Target, probable plastid-lipid-associated protein 5 (chloroplastic) from Arabidopsis thaliana: IQAVFSFPPRNGGAEKRKQLKHELVEAIEPLERGATASPDDQLLIDQLARKVEAVNPTKEPLKSDLINGKWELIYTTSAAILQAKKPRFLRSLTNYQCINMDTLKVQRMETWPFYNSVTGDLTPLNSKTVAVKLQVFKILGFIPVKAPDGTARGELEITYVDEELRISRGKGNLLFILKMFDPTYRIPL

Starting nanobody, numbered sequentially along the chain: QLQLVETGGGLVKPGGSLRLSCVVSGFTSSISFMAWVRQAPGKELEWVSSIILDTGRTYYEDSVKGRFTISTDNAKNTLYLQMSSLKPEDTAVYYCARLVFTGWDGFTFHWGQGTQVTVSS

Here is the predicted structure of the unmutated complex.
Amino acid sequence: IQAVFSFPPRNGGAEKRKQLKHELVEAIEPLERGATASPDDQLLIDQLARKVEAVNPTKEPLKSDLINGKWELIYTTSAAILQAKKPRFLRSLTNYQCINMDTLKVQRMETWPFYNSVTGDLTPLNSKTVAVKLQVFKILGFIPVKAPDGTARGELEITYVDEELRISRGKGNLLFILKMFDPTYRIPL
Amino acid sequence: QLQLVETGGGLVKPGGSLRLSCVVSGFTSSISFMAWVRQAPGKELEWVSSIILDTGRTYYEDSVKGRFTISTDNAKNTLYLQMSSLKPEDTAVYYCARLVFTGWDGFTFHWGQGTQVTVSS
């Protein structure tokens, strides 16, 4: 009894991180990537995300191989991506964000029904923040459209990354929460 | 706020013609791509035609080539689809779609509410 009473918890940091990620992902699940999230839901997700960010195991996300690959978007506050006022059949079924820090490329991909994508360039600003410049859109999988220069730029801060989950933040309270889909995917040159 | 309003649908006999219009309002960003997309009853969405506004280049799905013509009137912020030699298989709700760049965080298509085209004897 005294040995049990005085015995410290095992793997407290890793187990706490696992629990916080589970709680975040579970809270996201009914929200249709954020399309049905109320303001209270958005506050809850932000609070849960900040708890996960506080236990980030990766101090320099952009220097870690963990960042590379194809990530599935599971939650965002971006109204442009969500299109919450549109019928569900007009919204993309799945959205991916891909990063390759070896070639300094970023790619966003939608799947059914339209398979639109965009590829752009990354410029590291520090160990966790990148400047993003979108370059070329592929519409319907085959029609190239040049990205407008003045509106296709931004900054993205990687606030959490591990083997399973990524959290990224941008200006205007933009929040992206992604799960690893294919760690071997590399954006075509 | 960006809005897309389709008009010009209706009932027409096979071989007939219709012109669909899509008026775009609330335009606030540079955009160079618009499209027509349709959905027949019980079918998946089908891309019909697109135009790249910067170059005027047009694209057509194979089954409508030679029968449909996409065009724009930039002074009126209007996209058109001139449809001729209509067939029963052209029966669908036709949607106007516009690519919107929202900054670094993404792009999306904005959609209208659709206009019904029915081709029937």

All structures were modelled, so every effect on binding is a prediction rather than a measurement.

## Step 1: Positions 99 and 109

L99K/F109N decreased predicted affinity relative to the starting design, which remained the reference. In the binder's CDR3, Leu99 and Phe109 had both rested against target Ile139, and Phe109 also met target Asn116. The variant could not be placed reliably, so a penalty for polar side chains beside hydrophobic Ile139 was only an inference.

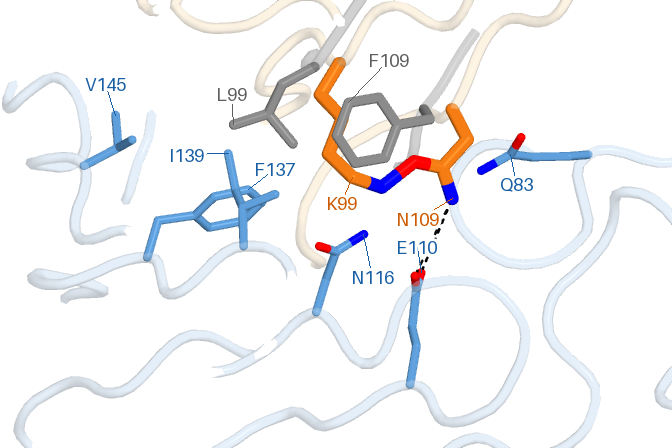
L99K/F109N near target Asn116 and Ile139, with old side chains in gray, new ones in orange and target residues in blue. In every panel, a dashed line is a polar contact in that particular model; the text counts only contacts that most of the models share.

## Step 2: Positions 101 and 103

F101V/G103S scored above the reference and replaced it. Binder Val101 retained the phenylalanine's contacts with target Phe137 and Pro148 but gave up Ala147. Ser103, like the glycine before it, only grazed target Thr151. An aromatic ring thus seemed unnecessary at 101, although the contacts did not explain the gain.

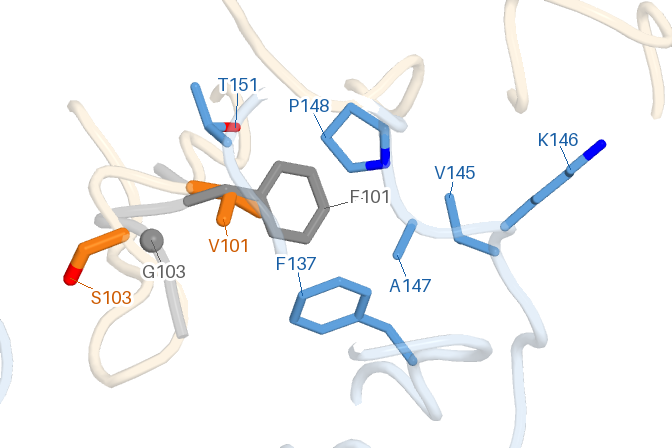
F101V/G103S beside target Phe137, Pro148 and Thr151.

## Step 3: Positions 103 and 106

S103H/G106W left predicted affinity essentially unchanged and was not kept. Binder His103 still only brushed target Thr151. Where Gly106 had made marginal contact, tryptophan spread over a target patch including Ala80, Ile81, Arg108 and Val118. Binder Trp104 meanwhile lost target Phe176, which may have offset the added packing.

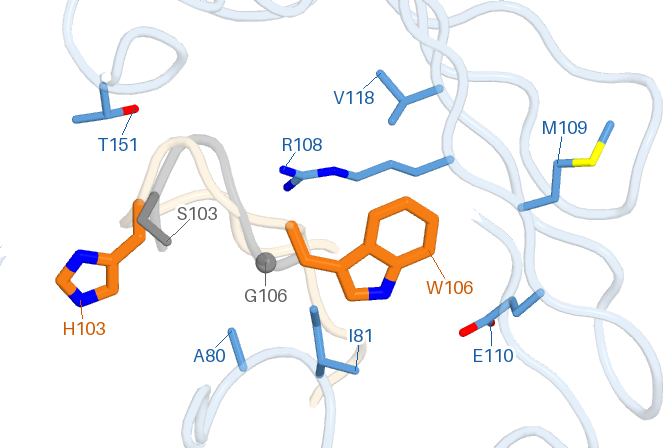
S103H/G106W with target Ala80, Ile81, Arg108 and Thr151.

## Step 4: Positions 31, 52, 55 and 107

With I31V/I52V/T55D/F107V, the modelled interaction got much stronger, and this design became the reference. Binder Phe107 had reached Phe137 and a largely polar target patch including Arg108, Glu110 and Asn116; valine kept only Phe137. Val31 retained just target Pro148, Val52 stayed peripheral, and position 55 still had no stable contact.

Elsewhere, hydrogen bonds formed from binder Arg57 to the backbone of target Pro144, and from the Val101 backbone to target Thr151. Smaller side chains may have let the loops settle better, but no single edit could be credited.

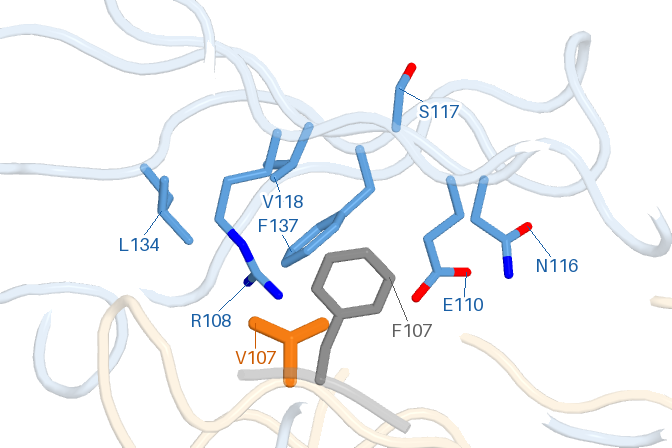
F107V among target Arg108, Glu110, Asn116 and Phe137.

## Step 5: Positions 103, 104, 105 and 108

S103Y/W104R/D105W/T108Y scored far below the reference and was discarded. Binder Trp104 had nestled among target Val132, Leu134, Leu156 and Phe176, with backbone hydrogen bonds to Arg108 and Arg153. Arginine hardly engaged the target, plausibly because its charge suited this hydrophobic site poorly. The hydrogen bonds from Ser103 to target Thr151 and from Asp105 to target Ser78 also disappeared, although Trp105 and Tyr108 found new contacts.

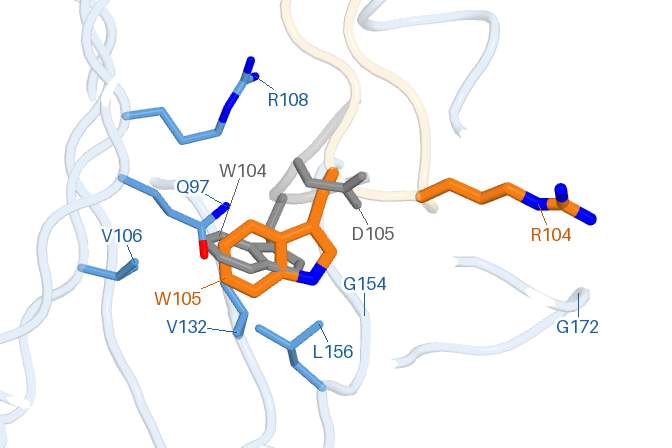
W104R/D105W near target Arg108, Val132 and Leu156, with the old binder laid onto the new pose.

## Step 6: Positions 32 and 101

S32N/V101A sharply decreased predicted affinity, so the reference stood. Binder position 32 skimmed target Val145 before and after. Ala101 preserved the backbone hydrogen bond to target Thr151 and the contact with Pro148, but lost Phe137 and Ala152. Alanine was probably too short to fill this nonpolar site, though its effect was not isolated.

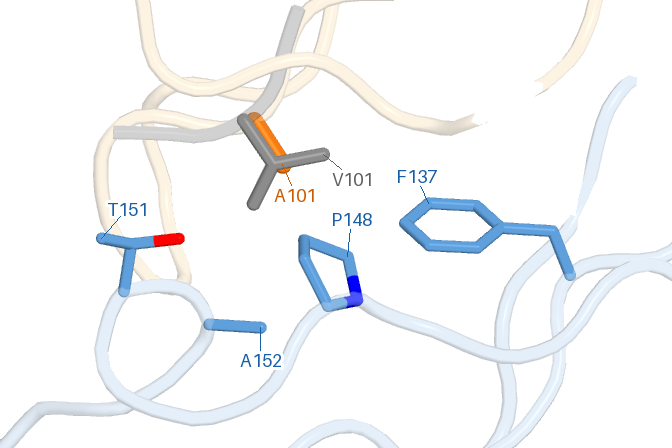
V101A beside target Phe137, Pro148 and Ala152.

## Step 7: Positions 31, 99, 101 and 103

The modelled interaction got weaker with V31L/L99I/V101H/S103W, and the edits were dropped. Binder Leu31 added target Phe137 and Ile139, while position 99 traded the former for the latter. Positions 101 and 103 both lost their backbone hydrogen bonds to target Thr151. Trp103 lay along target residues 152 to 156, possibly crowding binder Trp104, which lost target Arg108 and Val132.

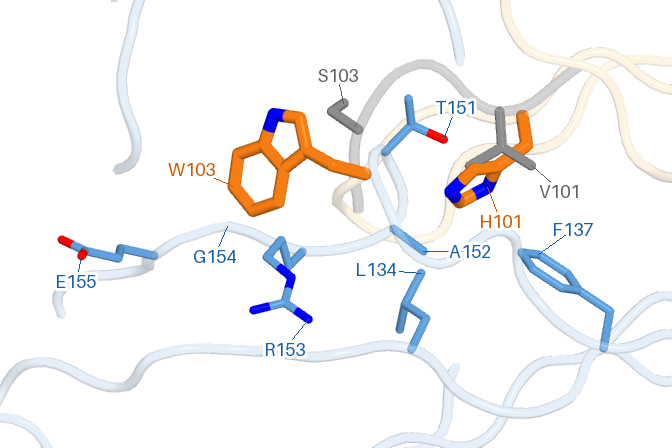
V101H/S103W with target Phe137, Thr151 and Arg153.

## Step 8: Positions 105 and 109

D105Y/F109I scored far below the reference and was rejected. Binder Asp105 had hydrogen-bonded to target Ser78; tyrosine instead bonded to the Glu155 backbone and leaned on Leu174 and Phe176. Neighbouring Trp104 lost target Arg153, Phe176 and its bond to Arg108, suggesting competition between the rings. Ile109 also lacked the phenylalanine's contact with target Ile139.

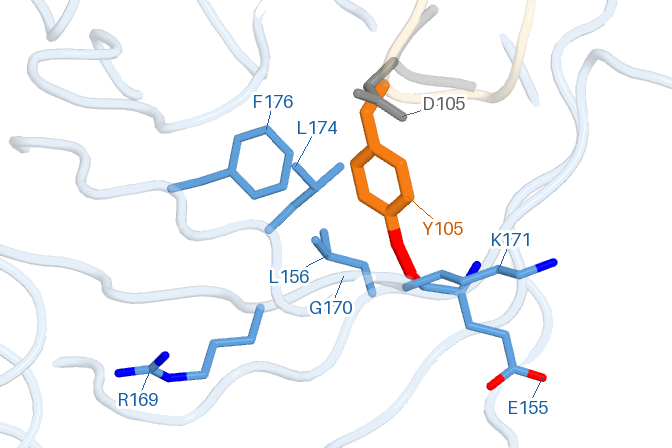
D105Y near target Glu155, Leu174 and Phe176.

## Step 9: Positions 31 and 33

V31E/F33Y increased predicted affinity, and both CDR1 edits entered the reference. Binder Tyr33 covered target Ile139, Ile143 and Val145 just as phenylalanine had, preserving a ring against this aliphatic patch. Glu31 gave up the valine's contact with target Pro148 and found no lasting partner. These contacts did not account for the improvement.

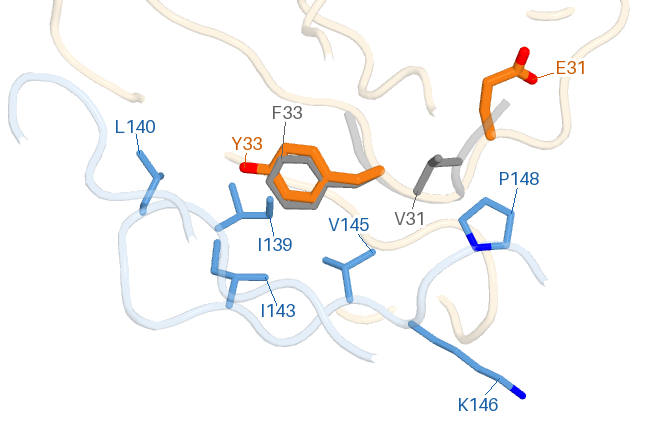
V31E/F33Y beside target Ile139, Ile143, Val145 and Pro148.

## Step 10: Positions 29, 32, 102 and 107

S29F/S32G/T102F/V107F weakened the modelled interaction and was not retained. Binder positions 29 and 32 still made little or no contact, while Phe102 reached target Ala80. The restored Phe107 extended beyond target Phe137 to Arg108, Asn116 and Val118. Binder Trp104 lost its hold on Arg108, consistent with interference from the larger residue at 107.

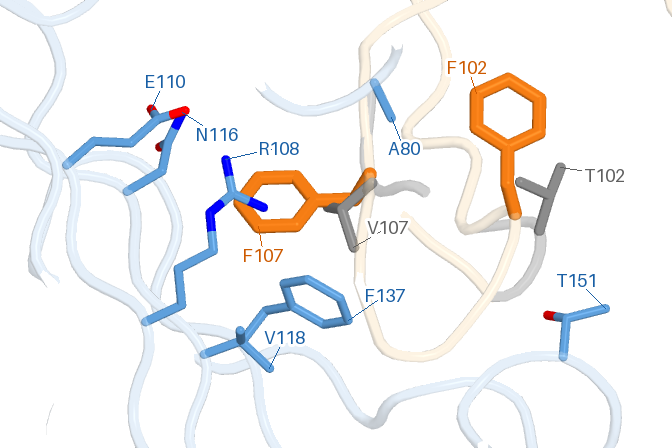
T102F/V107F with target Ala80, Arg108 and Phe137.

## Step 11: Positions 104 and 107

After W104L/V107I, predicted affinity decreased greatly, leaving the reference in place. Binder Leu104 kept the backbone hydrogen bond to target Arg108 but lost the one to Arg153, along with packing against Leu134, Leu156 and Phe176. Ile107 spread toward target Glu110 and Asn116. Leucine probably could not replace the broad indole ring, although either edit may have contributed.

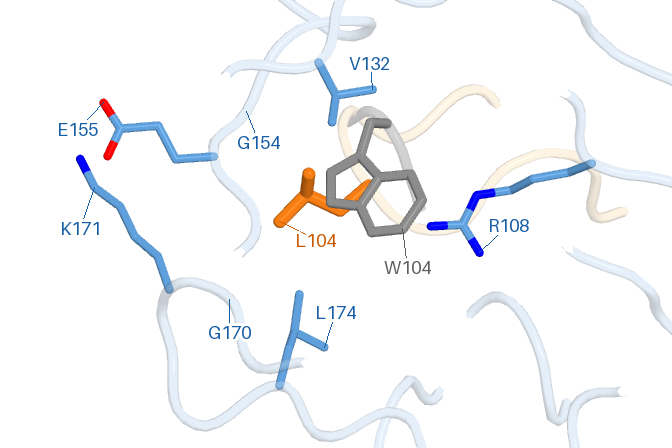
W104L among target Arg108, Val132 and Leu174.

## Step 12: Positions 50 and 52

S50L/V52M scored far below the reference and was set aside. In the binder's CDR2, Ser50 and Val52 had only lightly touched the target around Ile143. Longer side chains may have lacked room there, but no dependable binding geometry emerged to show this.

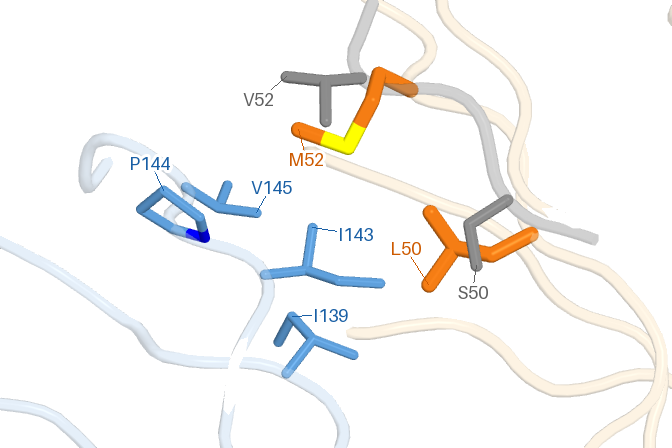
S50L/V52M near target Ile143, Pro144 and Val145.

## Step 13: Positions 103 and 107

S103Y/V107L made the modelled interaction much weaker and was not carried forward. Binder Tyr103 preserved the backbone pairing with target Thr151. Leu107 reached past target Phe137 onto Arg108, Glu110 and Asn116, while binder Trp104 lost its hydrogen bonds to target Arg108 and Arg153. As in step 10, bulk at 107 may have disturbed the tryptophan.

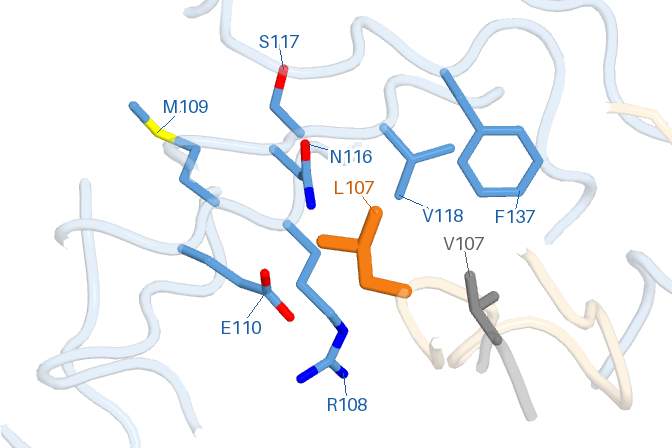
V107L beside target Arg108, Glu110, Asn116 and Phe137.

## Step 14: Positions 59 and 102

Y59F/T102L produced a large decrease in predicted affinity, and the reference was retained. Each edit removed a hydroxyl group, yet binder position 59 still lay against target Ile143 and position 102 still grazed target Thr151. The contacts left the loss unexplained.

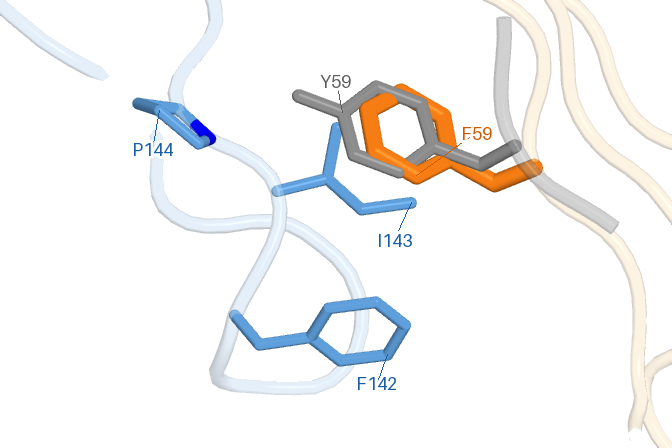
Y59F with target Phe142, Ile143 and Pro144.

## Step 15: Positions 101 and 102

V101T/T102H scored far below the reference and was discarded. Binder Thr101 kept target Phe137 and Pro148 but lost Ala152 and the backbone hydrogen bond to Thr151, while His102 remained peripheral. Trp104 also lost its bonds to target Arg108 and Arg153. A polar group at 101, a bulkier residue at 102, or both may have shifted the loop.

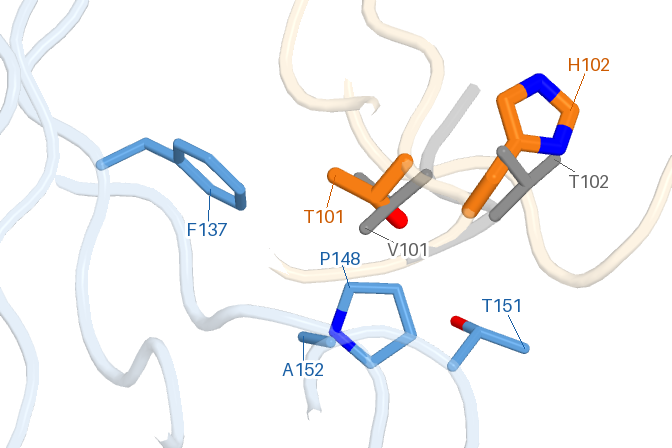
V101T/T102H near target Phe137, Thr151 and Ala152.

## What the predictions favored

The best design combined F101V/G103S, I31V/I52V/T55D/F107V and V31E/F33Y. It scored far above the starting nanobody, and its interface was modelled with confidence.

Final sequence: QLQLVETGGGLVKPGGSLRLSCVVSGFTSSESYMAWVRQAPGKELEWVSSIVLDDGRTYYEDSVKGRFTISTDNAKNTLYLQMSSLKPEDTAVYYCARLVVTSWDGVTFHWGQGTQVTVSS

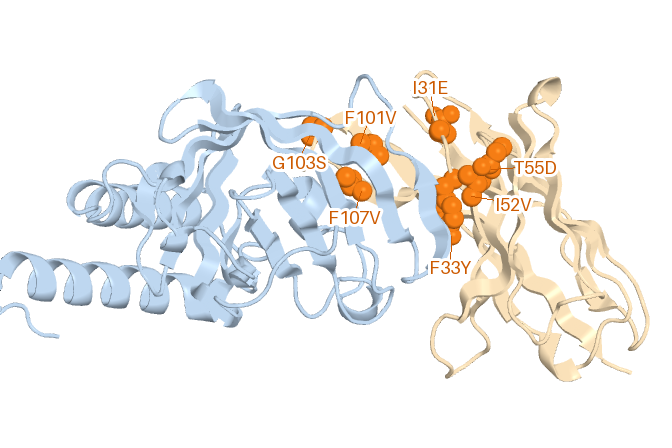
The final complex, with the target in pale blue, the binder in pale orange and side chains that differ from the start as orange spheres.

The predictions favored a CDR3 with one large aromatic anchor, Trp104, set against target Val132, Leu134, Leu156 and Phe176. Compact residues surrounded it: Val101 and Val107 on target Phe137, Ser103 paired with the backbone of target Thr151, and Asp105 bonded to target Ser78. Binder Tyr33 and Phe109 supplied rings against target Ile139, and Arg57 bonded to the backbone of target Pro144. Framework Leu45 and Trp47 covered hydrophobic target patches at Phe89 and Leu140, respectively.

Because edits always came in groups, individual preferences remained inferences. Predicted affinity decreased in designs that replaced Trp104, Asp105 or Phe109, put alanine or a polar residue at 101, or enlarged Ser50, Val52, Thr102 or Val107. Overall, the predictions favored preserving the tryptophan's fit and the loop's backbone hydrogen bonds over adding bulk for extra contact.